# Recognizing a lysine-rich face of an HPr family phosphocarrier protein

A surface that mixes positive charges, exposed backbone and hydrophobic side chains makes competing demands on a binder. Covering the nonpolar groups also strips water from their polar neighbours, which then need new partners. Here a nanobody meets such a surface on an HPr family phosphocarrier protein from the bacterial candidate phyla.

Target sequence: MKQRTFTIQNKLGIHMKPAGLLVREAGKYKSKISVYKDNMEHRKVNAKSLIGVLTLAAGKGSTVTVLADGEDEEQALNGLEDLIVRRKFDEE

Starting nanobody: QVQLVESGGGLVQAGGSLRLSCAASGISISNYEMGWYRQAPGKERELVAGITRSGSITYYADSVKGRFTISRDNAKNTVYLQMNSLKPEDTAVYYCAALSGSPDSYDYWGQGTQVTVSS

Predicted starting complex, target first:
Amino acid sequence: MKQRTFTIQNKLGIHMKPAGLLVREAGKYKSKISVYKDNMEHRKVNAKSLIGVLTLAAGKGSTVTVLADGEDEEQALNGLEDLIVRRKFDEE
Amino acid sequence: QVQLVESGGGLVQAGGSLRLSCAASGISISNYEMGWYRQAPGKERELVAGITRSGSITYYADSVKGRFTISRDNAKNTVYLQMNSLKPEDTAVYYCAALSGSPDSYDYWGQGTQVTVSS
Repeated sequence: MKQRTFTIQNKLGIHMKPAGLLVREAGKYKSKISVYKDNMEHRKVNAKSLIGVLTLAAGKGSTVTVLADGEDEEQALNGLEDLIVRRKFDEE
Repeated sequence: QVQLVESGGGLVQAGGSLRLSCAASGISISNYEMGWYRQAPGKERELVAGITRSGSITYYADSVKGRFTISRDNAKNTVYLQMNSLKPEDTAVYYCAALSGSPDSYDYWGQGTQVTVSS
């Protein structure tokens, strides 16, 4: 199992469209993928569940920690980093 | 023991239709967000369609929007994918998944059913 922490940089944070992009990206990988906002590990959610991801309510400036556990865990973290950090959920 | 069993796949000509079914046992799908995924040889698995527990929200990959419809029948413990206007690019193994939003939860996956679309 591996984890990485990213800062949410897009203006509107994780609303419906970014949530959809996140679950699509997570769904590519066989690993179990979880995510939590800030230091709220006890409220982690399934990254492949749209409703789970929406309940994060992660806004700009929040951190998200992604946990991946499986044979493709590194690829999963790389793909989610690309979406969250480089692409900024394809939003400003 | 939890099982998701897909059926309804097969060979179909472009422009045709198929209806996939996913019958669940060992869980009640009423407690799960359900999804259909597909994987073609040499390609990443992709989310095709998803449906919330209540059925109030459905979501689709852009490549299938307007052609595919996900639905659920909680009383029959079954989820469906109606696939219309099929294209050769839809050729893949299709998997059903039961997804939980809760911590420490398991996702469940079916064995897959092959869909082959000939031109």

All structures and effects on binding are computed, so they are plausible estimates rather than measurements. Numbering is sequential along each chain, and target residues are labelled as such. Each variant is compared with the parent sequence, the best design up to that point.

In the starting complex, E33 of the nanobody's first binding loop, CDR1, hydrogen-bonds to target S49 and the backbone of target L50 and I51. In CDR2, T52 rests against target I51 and Y59 against target L50, while CDR3 runs past target K44, N46 and K48. The framework also takes part: Y37 meets target G27, L47 meets target R24, E44 forms a salt bridge with target K28, and R45 hydrogen-bonds to the backbone of target G27 and Y29.

## The hydrophobic patch and its adjoining loop

The CDR2 mutation I57T makes predicted binding much weaker. I57 only grazes target M16, L50 and I51, yet with the smaller, more polar threonine the nanobody has no reliable placement. Loss of nonpolar cover may contribute, although such light contacts do not account for the size of the effect.

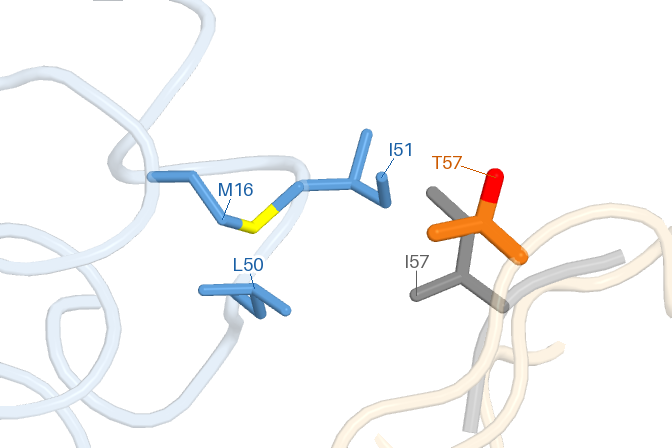
I57T beside target M16, L50 and I51, with the old side chain in gray, the new one in orange and target residues in blue. The close-ups each come from a single predicted structure, whose polar contacts are dashed; the text counts only contacts that most of the models share.

L99D, in CDR3, is predicted to diminish binding sharply. Leucine lies against target K48, whereas the aspartate variant settles into no dependable arrangement. A carboxylate might seem a natural partner for lysine, but much of a lysine side chain is hydrocarbon. This position probably calls for nonpolar contact, and a charge would be costly to dehydrate here.

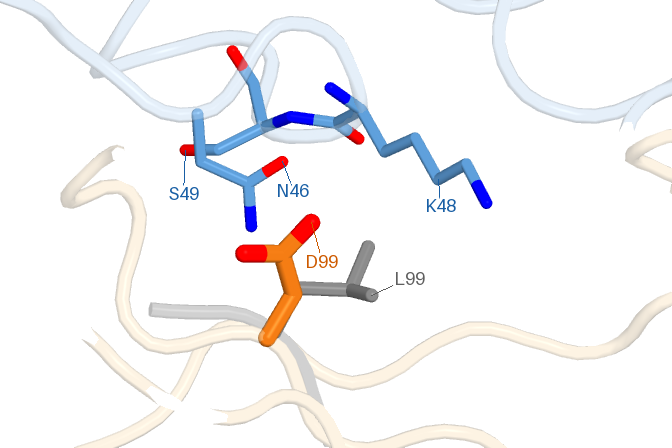
L99D laid onto the parent's pose, with target N46, K48 and S49.

With G101T, further along CDR3, predicted binding is stronger. Glycine only brushes target V45 and N46, while threonine forms a backbone-to-backbone hydrogen bond with target N46. Since glycine has the same backbone groups, the branched side chain may work by restricting the loop to a suitable shape. T101 enters the parent sequence.

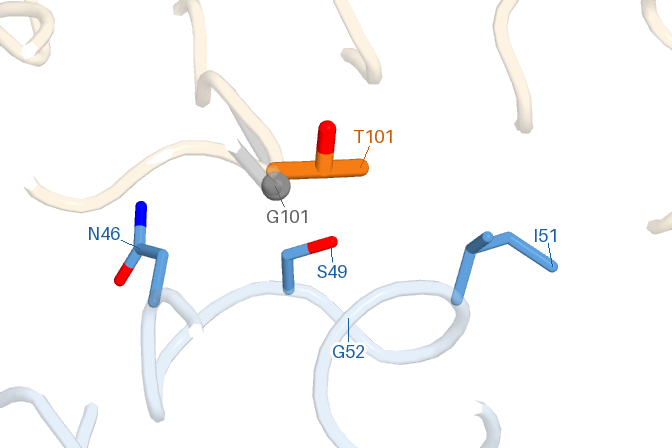
G101T with target N46, S49, I51 and G52.

The CDR2 variant T52K has far weaker predicted binding. The compact threonine sits against target I51, and with lysine in its place the complex becomes uncertain. A long cationic side chain is plausibly a poor match for a hydrophobic neighbour on an already positive surface.

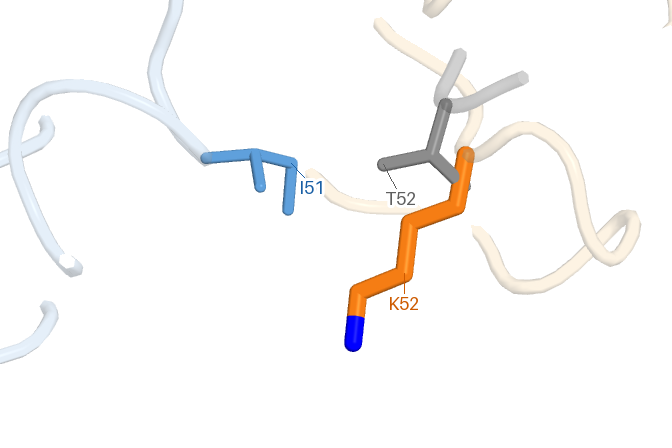
T52K next to target I51.

In CDR3, L99W is predicted to diminish binding greatly. Leucine's contact with target K48 gives way to a complex that cannot be modelled with confidence. Tryptophan offers ample nonpolar surface, so the result suggests that size and shape matter here as well as polarity.

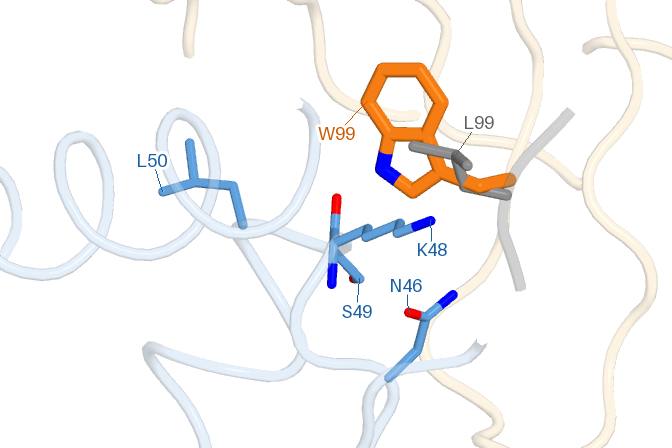
L99W among target N46, K48, S49 and L50.

Combining L99W with another CDR3 mutation, P103A, also leaves predicted binding much weaker than that of the parent sequence. Here W99 lies against target K48 and S49 and hydrogen-bonds to that lysine's backbone, while E33 gains packing against target I51. A103 keeps proline's backbone hydrogen bond to target K32 and its contacts with target K44 and V45, but loses target S34.

These contacts do not readily explain so large a loss. L99W is damaging by itself, and the effect of P103A alone remains unknown.

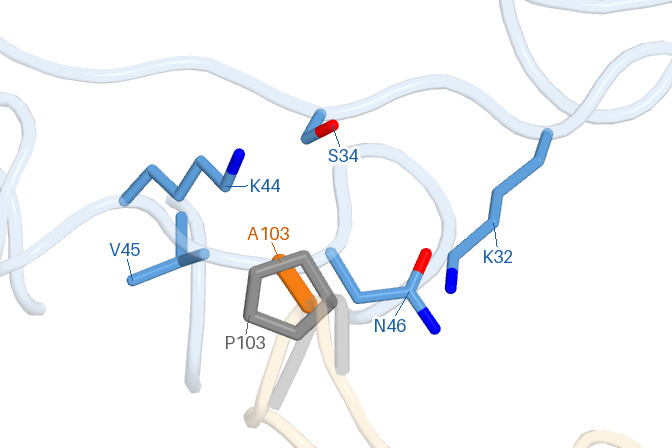
P103A with target K32, S34, K44, V45 and N46.

## The polar side of CDR3

D104M leaves predicted binding about the same. Aspartate makes marginal contact with target K32 and K44, and methionine keeps only a glancing contact with target K32. Despite the nearby lysines, the negative charge appears to contribute little in this version of the loop. The parent sequence keeps D104.

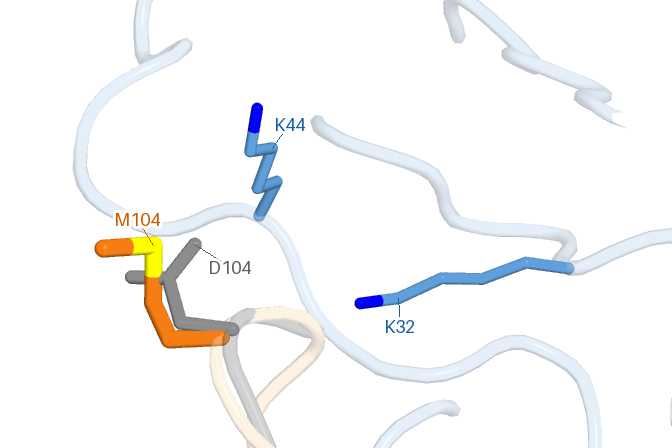
D104M near target K32 and K44.

Predicted binding is far weaker with D107I. Aspartate hydrogen-bonds to target N46, which an isoleucine side chain cannot do, and the variant lacks a well-defined binding mode. The contrast with position 104 suggests that a specific hydrogen-bond partner counts for more than loose proximity to positive charge.

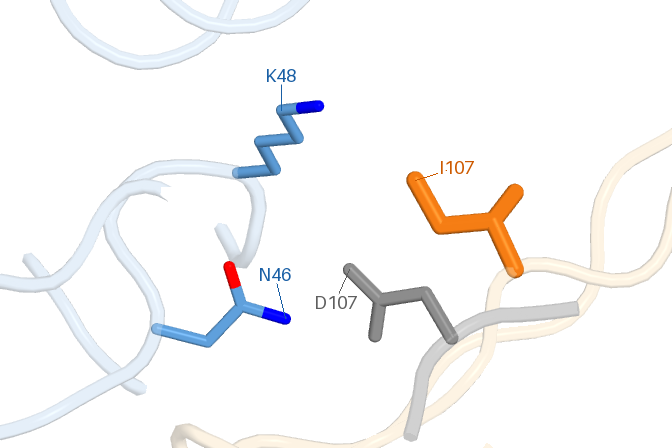
D107I beside target N46 and K48.

The mutation D104N has no appreciable effect on predicted binding. Asparagine has nearly the shape of aspartate without its charge, and like methionine it skims target K32 and loses the faint contact with target K44. The side chain probably remains largely in water. D104 again stays.

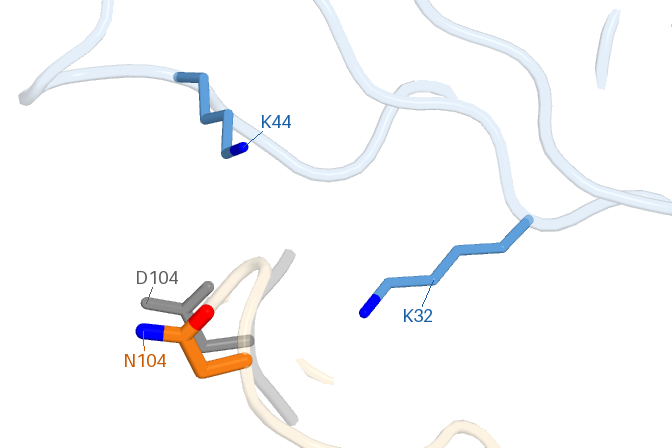
D104N near target K32 and K44.

Together, S102Q and S105D are predicted to boost binding. S102 lightly touches target N46, whereas Q102 has no persistent partner. At position 105, a slight contact with target K32 becomes a hydrogen bond from the nanobody's backbone. The added negative charge may suit this basic surface, or the loop may sit differently, but neither mutation can be credited separately. Both are carried forward.

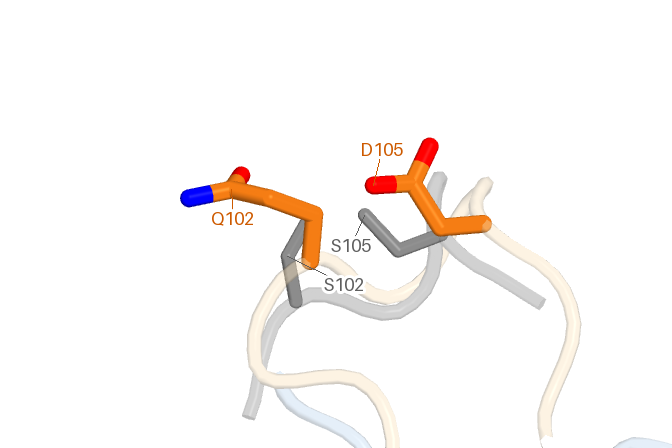
S102Q and S105D, with no target residue near enough to be drawn.

## Around target N46 and the start of the neighbouring helix

Pairing E33M in CDR1 with S100Y in CDR3 makes predicted binding much weaker. In the parent sequence, E33 hydrogen-bonds to target S49 and the backbone of target L50 and I51, while the S100 backbone bonds to target N46. The variant cannot be placed reliably. Methionine cannot reproduce the carboxylate's bonds, and tyrosine may crowd the loop, but their shares of the loss are unresolved.

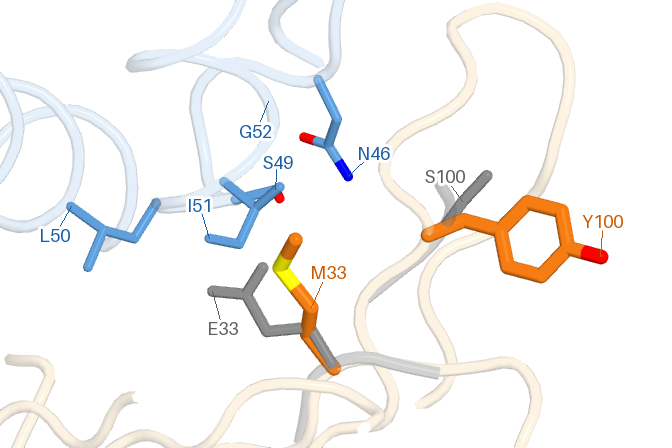
E33M and S100Y laid onto the parent's pose, with target N46, S49, L50, I51 and G52.

T101K is predicted to diminish binding. In the current parent sequence T101 has no stable target contact, while K101 makes a backbone-to-backbone hydrogen bond with target N46 and touches target G52. The contacts therefore do not explain the outcome. Repulsion from the target's lysines, or loss of threonine's influence on loop shape, may outweigh them.

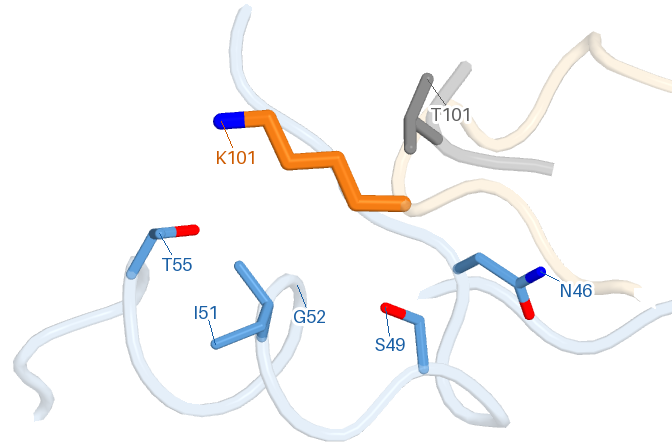
T101K with target N46, S49, I51, G52 and T55.

With S100T, predicted binding is essentially unchanged. Both residues bond to target N46 through their backbone, so the extra methyl group seems to be tolerated. Elsewhere, L99 gains contact with target S49, P103 gains contact with target S34, and T101 recovers its backbone bond with target N46, while E33 loses its bond to the backbone of target I51. These shifts may offset one another, and S100 is retained.

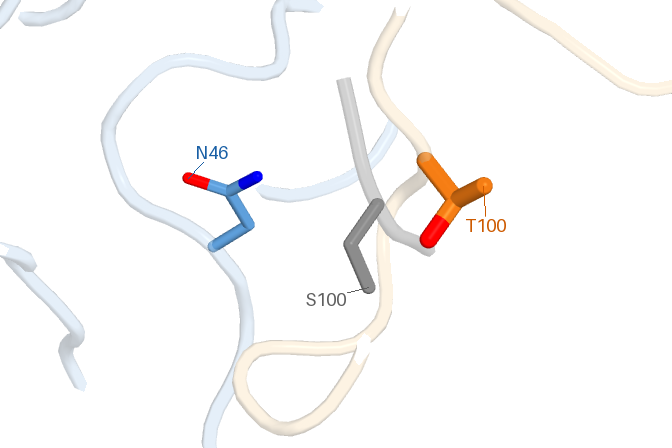
S100T beside target N46.

Predicted binding is weaker for L99M. Both side chains rest against target K48, so no lost partner explains the difference. Branched leucine may fit more snugly than flexible methionine. The penalty is smaller than with aspartate or tryptophan, consistent with a preference for a medium-sized nonpolar residue.

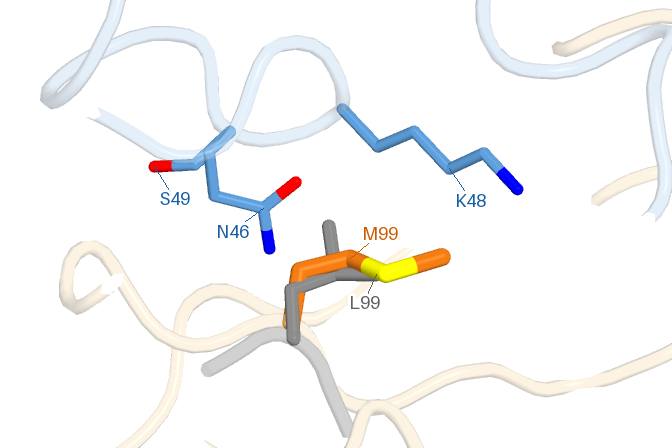
L99M with target N46, K48 and S49.

D107V is predicted to diminish binding severely. Valine removes the side-chain hydrogen bond to target N46, and no trustworthy complex emerges. Both replacements tried here are nonpolar and branched near the backbone, so either the missing polar group or an altered loop shape could be responsible.

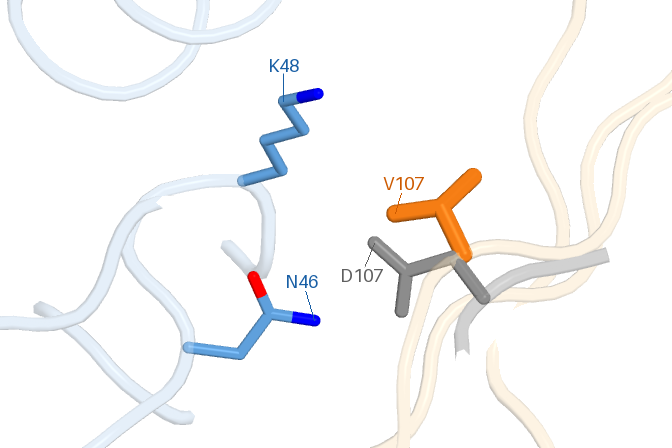
D107V laid onto the parent's pose, with target N46 and K48.

## The CDR3 backbone at target K32 and K44

The mutation P103G gives stronger predicted binding. Proline lies against target K44 and V45 and bonds through its backbone to target K32. Glycine keeps that bond and exchanges the packing for a backbone-to-backbone hydrogen bond with target K44. T101 also regains its backbone bond with target N46, and framework R45 comes against target K28.

Unlike proline, glycine has a backbone NH and wide conformational freedom, which probably help the loop pair with the target's main chain. G103 joins the parent sequence.

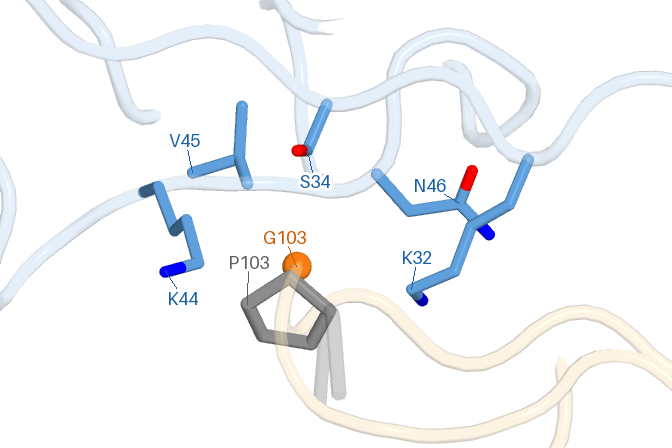
P103G with target K32, S34, K44, V45 and N46.

## CDR1 and CDR2 at target L50

E33G is predicted to diminish binding. Glutamate lies against target S49 and L50 and hydrogen-bonds to that serine and the backbone of target L50 and I51, whereas glycine makes no lasting contact. Backbone NH groups at the start of a helix lack partners within it, so the carboxylate probably serves as a cap that glycine cannot supply.

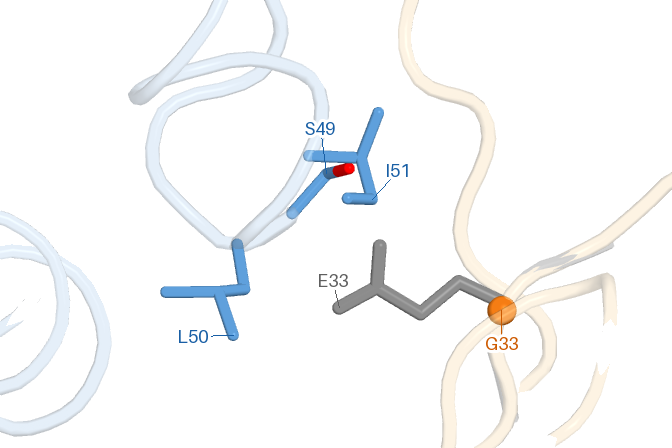
E33G beside target S49, L50 and I51.

For Y59L in CDR2, predicted binding holds roughly level. Tyrosine leans on target L50, while leucine meets target G20 instead. One packing contact apparently substitutes for another, suggesting that the aromatic ring is dispensable. The parent sequence keeps Y59.

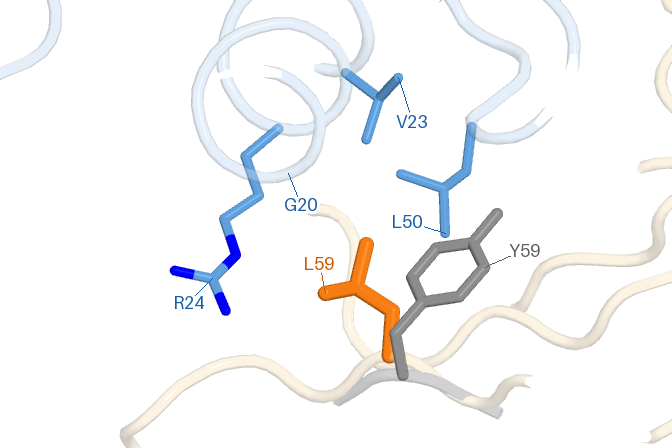
Y59L with target G20, V23, R24 and L50.

## The interface as a whole

The best design carries G101T, S102Q, P103G and S105D, all in CDR3. Its predicted binding is far stronger than that of the starting nanobody, and its interface is modelled with confidence.

Final sequence: QVQLVESGGGLVQAGGSLRLSCAASGISISNYEMGWYRQAPGKERELVAGITRSGSITYYADSVKGRFTISRDNAKNTVYLQMNSLKPEDTAVYYCAALSTQGDDYDYWGQGTQVTVSS

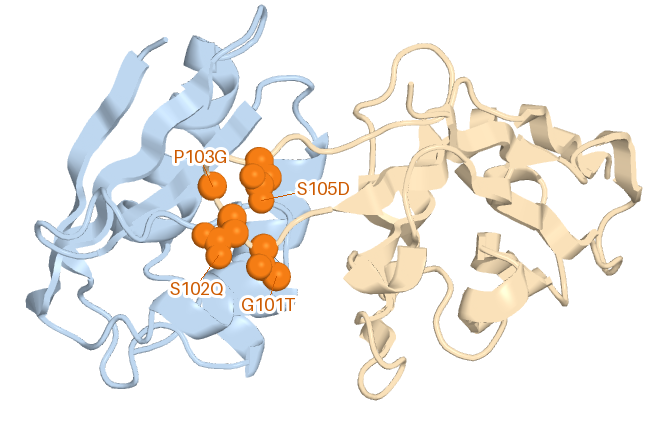
The final complex, with the target in pale blue, the nanobody in pale orange and side chains that differ from the start as orange spheres.

The predictions favor a CDR3 whose backbone can hydrogen-bond to the target: S100 and T101 reach target N46, G103 reaches target K32 and K44, and D105 reaches target K32. Threonine is preferred at 101, where it now also contacts target I51 and G52, and glycine at 103. Q102 and D105 are supported only as a pair.

Around this backbone, the favored side chains are glutamate at 33 for the start of the target helix, aspartate at 107 for target N46, and leucine at 99 against target K48. Compact T52 and nonpolar I57 suit the hydrophobic patch. Leucine is tolerated at 59 and threonine at 100. Position 104 accepts neutral residues in an earlier parent sequence, but D104 forms a salt bridge with target K44 in the final design, so that freedom may not persist. The framework contacts remain untested.

The predictions argue against lysine at 52 or 101, threonine at 57, a charged, bulky or more flexible residue at 99, and nonpolar replacements for the carboxylates at 33 and 107. They favor acidic groups with specific hydrogen-bond partners, nonpolar side chains of fitting size, and a loop able to follow the target's backbone.